A protein surface that mixes hydrophobic and charged side chains poses two problems for a binder. Nonpolar groups must fit closely enough to exclude water, while charged groups need partners that repay the water they lose. Our example is the bacterial ribonuclease VapC, paired with a helical minibinder of 84 residues. All structures and outcomes here are model predictions, unverified by experiment.

Target sequence: MIFVDASALIAIITGEPGADLLADRLESDVDRLCSAMSVWETVAGLSRSYSFAPAAAQLHVERFRAALRLRLVVMGEVEMNLALEAYGRYGRGCHKAALNMGNCFAYGCARAHGARLLYLGEDFAQTDLAWAE

Starting binder: MSKEEIKKKFEKEIKNFHEAYMSGPETDEELDKAFALFLGRILARMVREGFSEEEAVELAKKFFGDDPEILEKIVKKLKELLSQ

Backbone model:
Amino acid sequence: MIFVDASALIAIITGEPGADLLADRLESDVDRLCSAMSVWETVAGLSRSYSFAPAAAQLHVERFRAALRLRLVVMGEVEMNLALEAYGRYGRGCHKAALNMGNCFAYGCARAHGARLLYLGEDFAQTDLAWAE
Amino acid sequence: MSKEEIKKKFEKEIKNFHEAYMSGPETDEELDKAFALFLGRILARMVREGFSEEEAVELAKKFFGDDPEILEKIVKKLKELLSQ
Repeated sequence: MIFVDASALIAIITGEPGADLLADRLESDVDRLCSAMSVWETVAGLSRSYSFAPAAAQLHVERFRAALRLRLVVMGEVEMNLALEAYGRYGRGCHKAALNMGNCFAYGCARAHGARLLYLGEDFAQTDLAWAE
Repeated sequence: MSKEEIKKKFEKEIKNFHEAYMSGPETDEELDKAFALFLGRILARMVREGFSEEEAVELAKKFFGDDPEILEKIVKKLKELLSQ
């Protein structure tokens, strides 16, 4: 299983450097997950950083969720507790990874499902969910 | 698994991407590149499974034949991947 963080989905949709590597990693497993928060963060990131109108950003995210067959998982008590654990261990002010709320929930969802975490950037690379080949 | 059964698996993957591609308003250059990234990789896997490049391109044309801009990007990506 692969949990797809918003950072990865933004990179794929916008064609950022690293999109080919992310596509390689996605091919390693057809069982792919996302959450309501990672979807929201993807739309917000496209709108804020790439000047998409929010409605257009939402449509692009929905297209790629369907194309990549991302299964939306519930963020319940287990995911919340794991996200809070991640905040205490890797959160801003606690660790150089400096995970924010969205990062912590992506971490928590990946842990709750025994999934690998797909991401772009350095935050998660400094955690115990860093992608290893 | 027969060659025909393998082809139907790739056809379902391409159809899924095509349905997603058609599910909203007209795309731009960047979004077409993003779709071509994955569609070109599907065709490259099809070739690695023993299909000819021509067979793979014909399958893509079945869904994207009326969309020459994205079809060109898909084929370009396929050729890039096969040259690696």

The binder's second helix lies across target residues including I12, I13, F64 and L68, and its R41 and R45 form salt bridges with the target's acidic D24/E27 patch. The first helix and the following loop meet the target around R63 and A67. Each candidate is made from the best design so far and compared with it. Mutations always refer to the binder.

Once L31F is introduced, the binder is predicted to bind more tightly. Leucine at this second-helix position rests against target H60, R63 and F64, and phenylalanine keeps the same neighbors. The contacts alone do not explain the gain, though a broad ring may fit these aromatic surroundings better. L31F is carried forward.

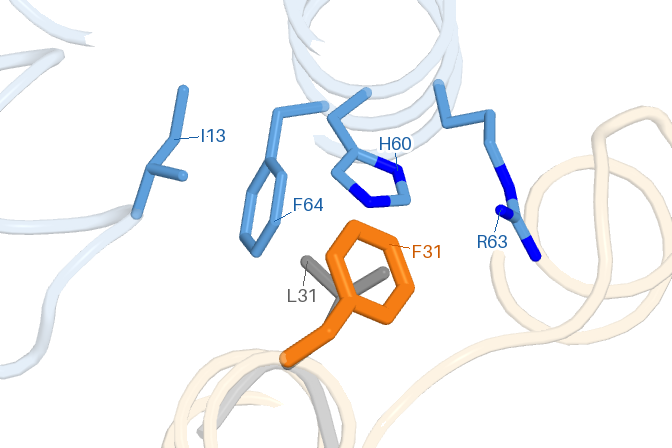
L31F beside target I13, H60, R63 and F64, with the old side chain gray, the new one orange and target residues blue. In every panel, a dashed line is a polar contact in that particular model; the text counts only contacts that most of the models share.

After F38L, predicted binding is reduced. Farther along the same helix, phenylalanine reaches target I12, A23, L26, F64 and L68, whereas leucine reaches only I12 and F64. The smaller side chain probably leaves this hydrophobic patch underfilled in the present setting. F38 stays for now.

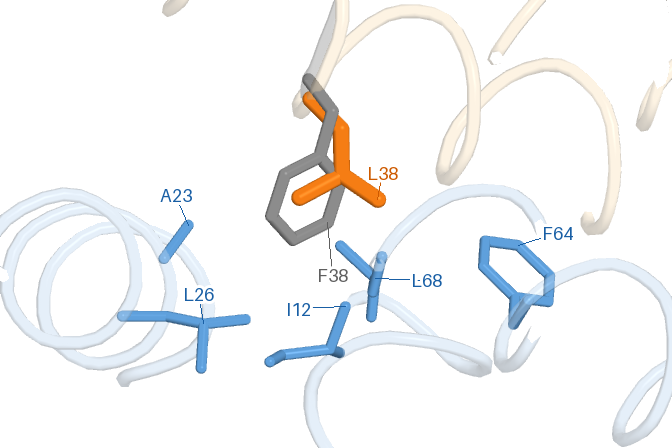
F38L with target I12, A23, L26, F64 and L68.

Our model suggests that E30M greatly enhances recognition of the target. Glutamate, near the start of the second helix, only grazes target I13. Methionine settles against I13, T14, Y50 and F52, and the neighboring binder F31 also gains I13 and F52, although a few contacts elsewhere lapse. A carboxylate is costly to bury, so a flexible nonpolar chain plausibly makes much better use of this patch. E30M joins the best design so far.

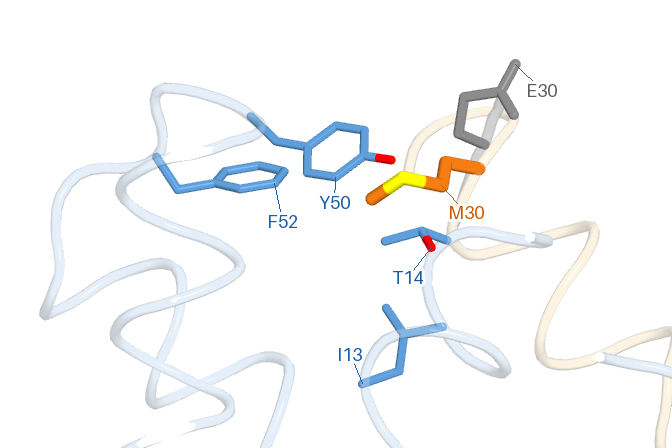
E30M with target I13, T14, Y50 and F52.

K77Y appears, in the model, to impair binding. Lysine reaches from the fourth helix to form a salt bridge with target D20, while tyrosine finds no lasting partner. Binder L37 also loses touch with target A19 and D20. The missing charge pair is a likely cause, and we keep K77.

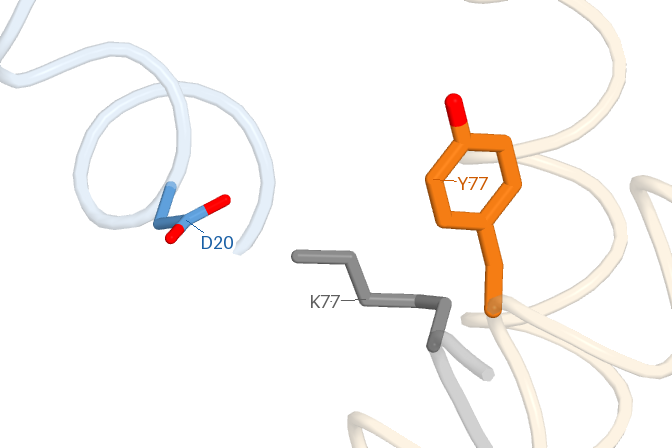
K77Y near target D20.

Set F17H+F35Y+L37R against the best design so far, and the variant is expected to bind more weakly. In the first helix, H17 gains a hydrogen bond to the backbone of target A67 but gives up L68. In the second, Y35 keeps its packing and adds hydrogen bonds to target R63 and F64. R37 bonds to the backbone of target I12 but loses D20 and A23. Backbone hydrogen bonds involving binder N16 and G24 also disappear. New hydrogen bonds must pay for displaced water and may not offset the lost packing, but we cannot assign blame to one mutation. None is kept.

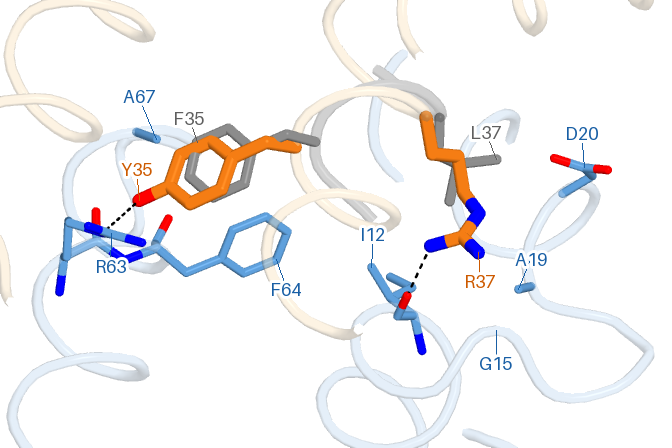
F35Y and L37R from this candidate, with target I12, A19, D20, R63, F64 and A67.

L37F, in the binder's second helix, leaves predicted binding about as it is. The ring retains leucine's contacts with target A19, D20 and A23 and adds I12. Elsewhere, gains and losses may cancel: binder D32 gains a salt bridge to target R63, for example, while binder G24 loses its hydrogen bond there. The best design so far is unchanged.

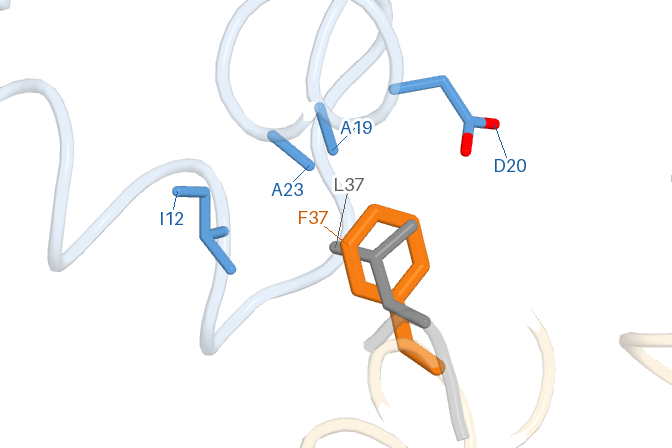
L37F with target I12, A19, D20 and A23.

With D28P in place, the modelled binder becomes weaker. Aspartate, in the loop before the second helix, hardly reaches target F52, while proline lies against both F52 and H60. However, binder P25 loses target H60, M30 loses I13 and F35 loses R63. Proline restricts the backbone and may shift its neighbors unfavorably in this setting. D28P alone is not adopted.

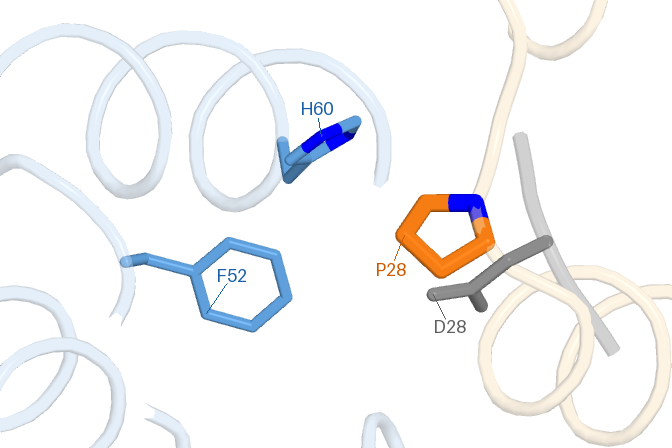
D28P with target F52 and H60.

Following M30I+F31I+F38P, computed binding falls sharply. Of their former target partners, position 30 keeps only F52, position 31 keeps F52 and H60, and position 38 keeps none reliably. Isoleucine branches close to the backbone and lacks the reach of methionine or phenylalanine, while proline tends to disrupt the middle of a helix. Any of these could contribute, and the set is discarded.

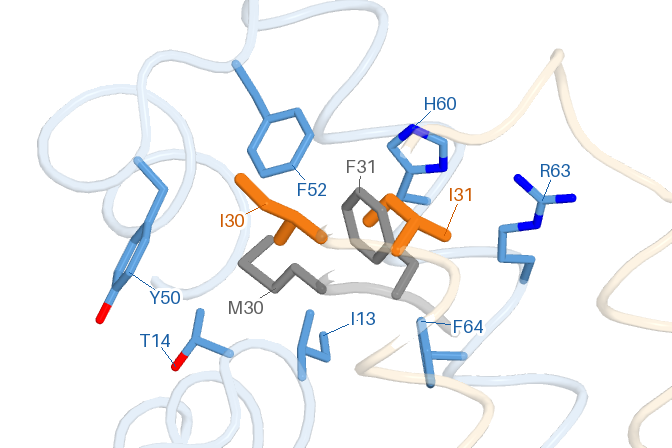
M30I and F31I from this candidate, with target I13, T14, Y50, F52, H60 and F64.

The model suggests that D28P+L37F+F38L enhances recognition of the target. P28 meets target H60, and F37 covers A19, D20 and A23. L38 touches I12, F64 and L68, giving up A23 and L26, while binder F31 gains target L46. Notice that these mutations, tried singly, were neutral or harmful. Perhaps a larger residue at 37 and a smaller one at 38 fit better together, but the contacts do not settle this and no single mutation earns the credit. All three are carried forward.

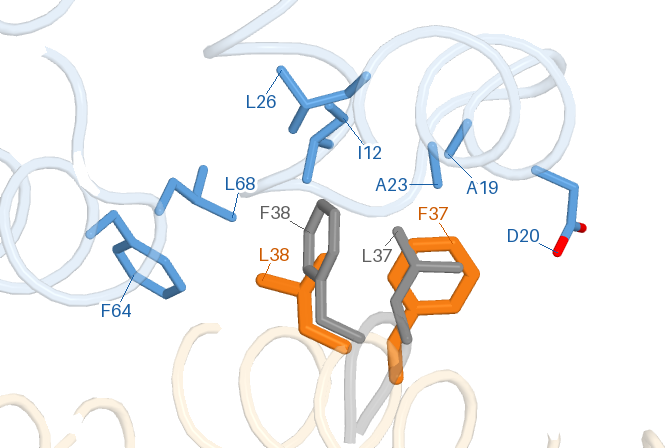
L37F and F38L from this candidate, with target I12, A19, D20, A23, L26, F64 and L68.

G24Q+E26T+T27E appears to impair predicted binding severely. All three lie in the loop between the first two helices. Q24 leans on target L59 and R63 but loses glycine's backbone hydrogen bond to R63. T26, replacing a largely unengaged glutamate, gains a hydrogen bond to R63, while E27 trades threonine's bond to R63 for a backbone bond to target H60. Binder F17, P28 and F31 all lose some packing. An altered loop shape could explain such widespread changes, and we retain the previous loop.

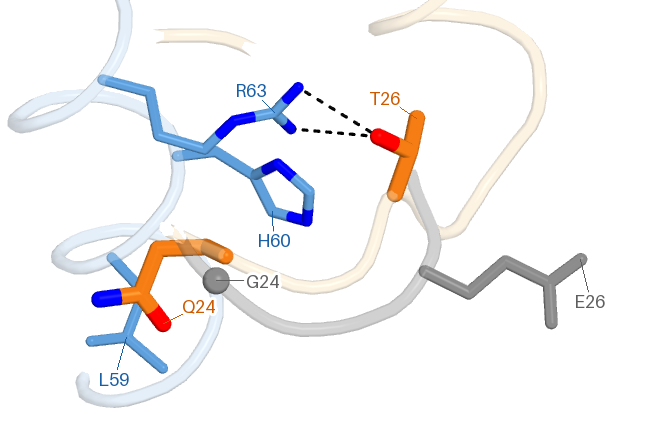
G24Q and E26T from this candidate, with target L59, H60 and R63.

Compare L38M with the best design so far, and the variant is predicted to bind more tightly. Methionine keeps target F64 and L68 and exchanges I12 for E27. Meanwhile binder M30 regains target I13, F31 gains V61 and F35 regains A67, although the G24 hydrogen bond lapses. An unbranched, flexible side chain may let the whole helix seat better. L38M is kept.

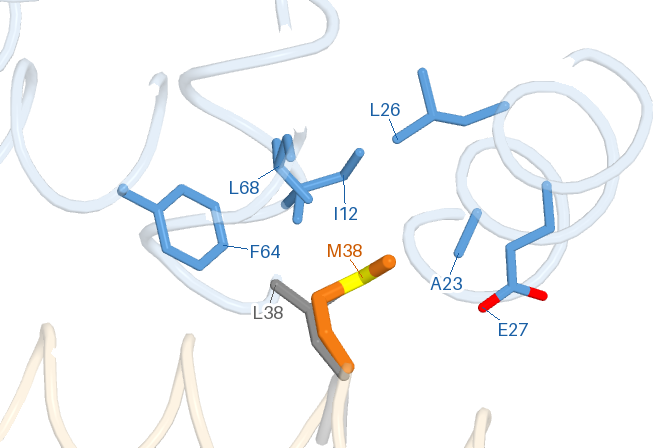
L38M with target I12, A23, L26, E27, F64 and L68.

A20Q, in the first helix, leaves computed binding essentially as it is. Both residues touch target A67 and hydrogen-bond to R63 through their backbone, an interaction that needs no particular side chain. Glutamine adds contact with target A66, to no evident benefit. We keep A20.

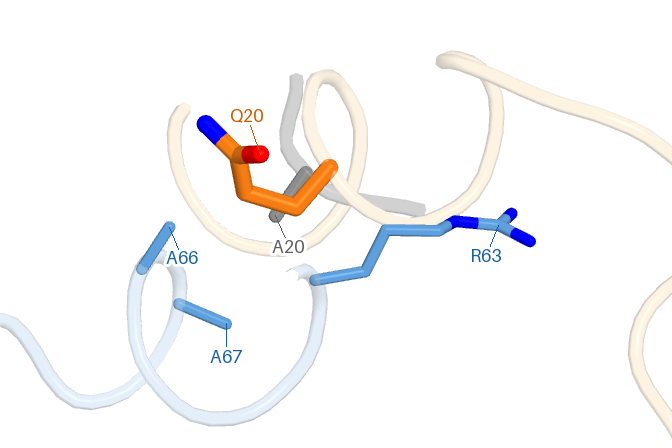
A20Q with target R63, A66 and A67.

Once N16L is introduced, the binder is expected to be neither appreciably tighter nor weaker. Asparagine and leucine, similar in size, both rest against target R69. Polarity seems to matter little at this first-helix position, and N16 stays.

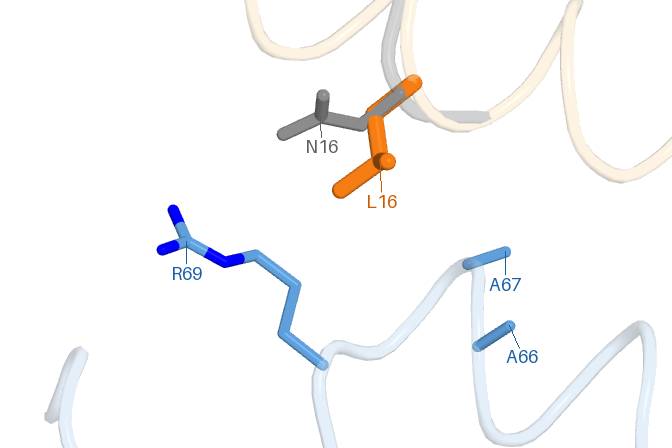
N16L with target A66, A67 and R69.

After T27P, predicted binding is about unchanged. The loop threonine hydrogen-bonds to target R63, whereas proline only brushes H60 and R63. That bond may be worth little, or a stiffer loop may compensate for its loss. T27 is retained.

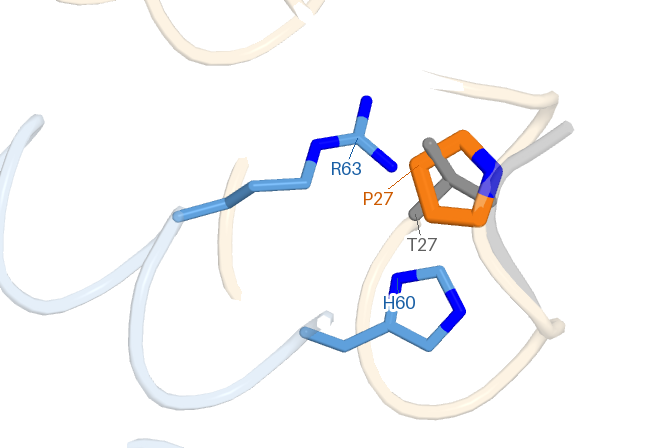
T27P with target H60 and R63.

Our model suggests that F35D strongly hinders recognition of the target. Phenylalanine, in the second helix, covers target F64 and A67. Aspartate abandons both for a salt bridge with target R63, and the backbones of binder A20 and Y21 lose their hydrogen bonds to that arginine. The new charge probably both uncovers a hydrophobic surface and draws R63 from its partners. F35 stays.

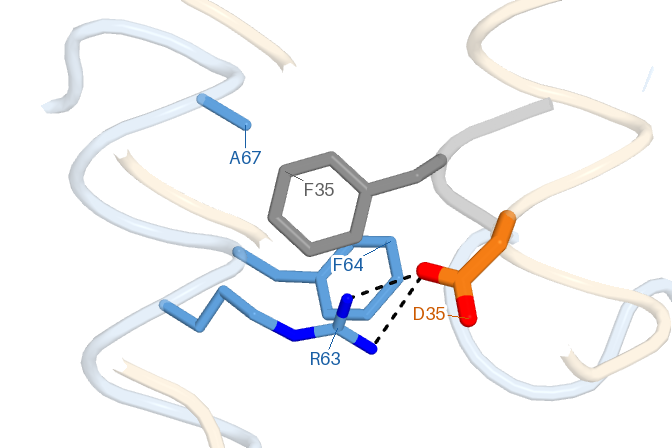
F35D with target R63, F64 and A67.

A34S appears to impair binding in the model. Serine keeps alanine's contacts with target I13 and F64 and even adds a hydrogen bond to the I13 backbone. No lost contact explains the decline, but a hydroxyl is costly to bury among nonpolar groups, and serine favors a helix less than alanine does. We keep A34.

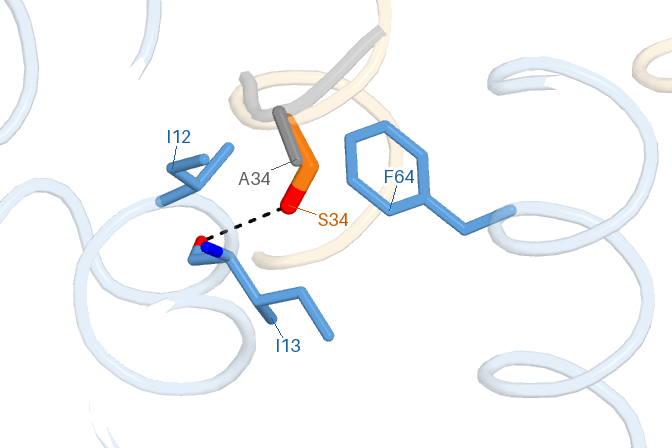
A34S with target I12, I13 and F64.

The best design overall is therefore the one obtained with L38M. Relative to the start it carries D28P+E30M+L31F+L37F+F38M. It is predicted to bind far better, and its modelled interface is a confident one.

Final binder: MSKEEIKKKFEKEIKNFHEAYMSGPETPEMFDKAFAFMLGRILARMVREGFSEEEAVELAKKFFGDDPEILEKIVKKLKELLSQ

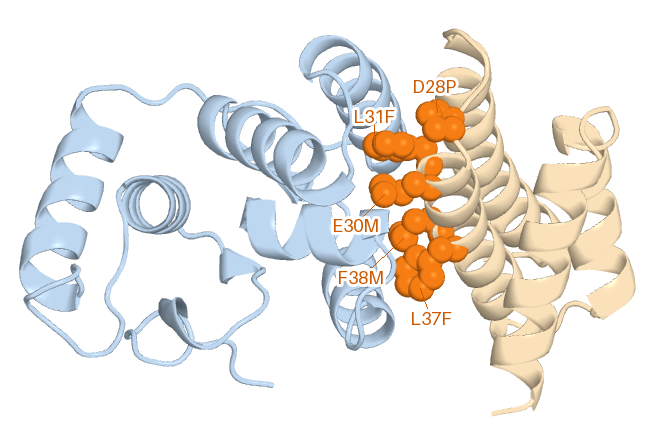
The final complex, with the target pale blue, the binder pale orange and side chains that differ from the start as orange spheres.

For this target, the predictions favor a nonpolar face on the binder's second helix. Position 30 suits methionine, reaching target I13, T14, Y50 and F52, and position 31 suits an aromatic ring near H60 and F64. Position 34 favors small, nonpolar alanine, and position 35 a ring over F64 and A67. Position 38 needs a hydrophobic side chain matched to its neighbors, with methionine doing best alongside P28 and F37, which themselves help only as part of a combination.

Around this face, the models retain the positive charges of binder R41, R45 and K77 opposite target D20, D24 and E27, although only K77 was tested. They also retain backbone hydrogen bonds from the end of the first helix and the loop to target R63. Positions 16, 20 and 27 tolerate the substitutions tried. The predictions argue against rewriting the loop wholesale, placing proline in the middle of the second helix, or putting polar groups into the nonpolar face, even when they offer a new hydrogen bond or salt bridge.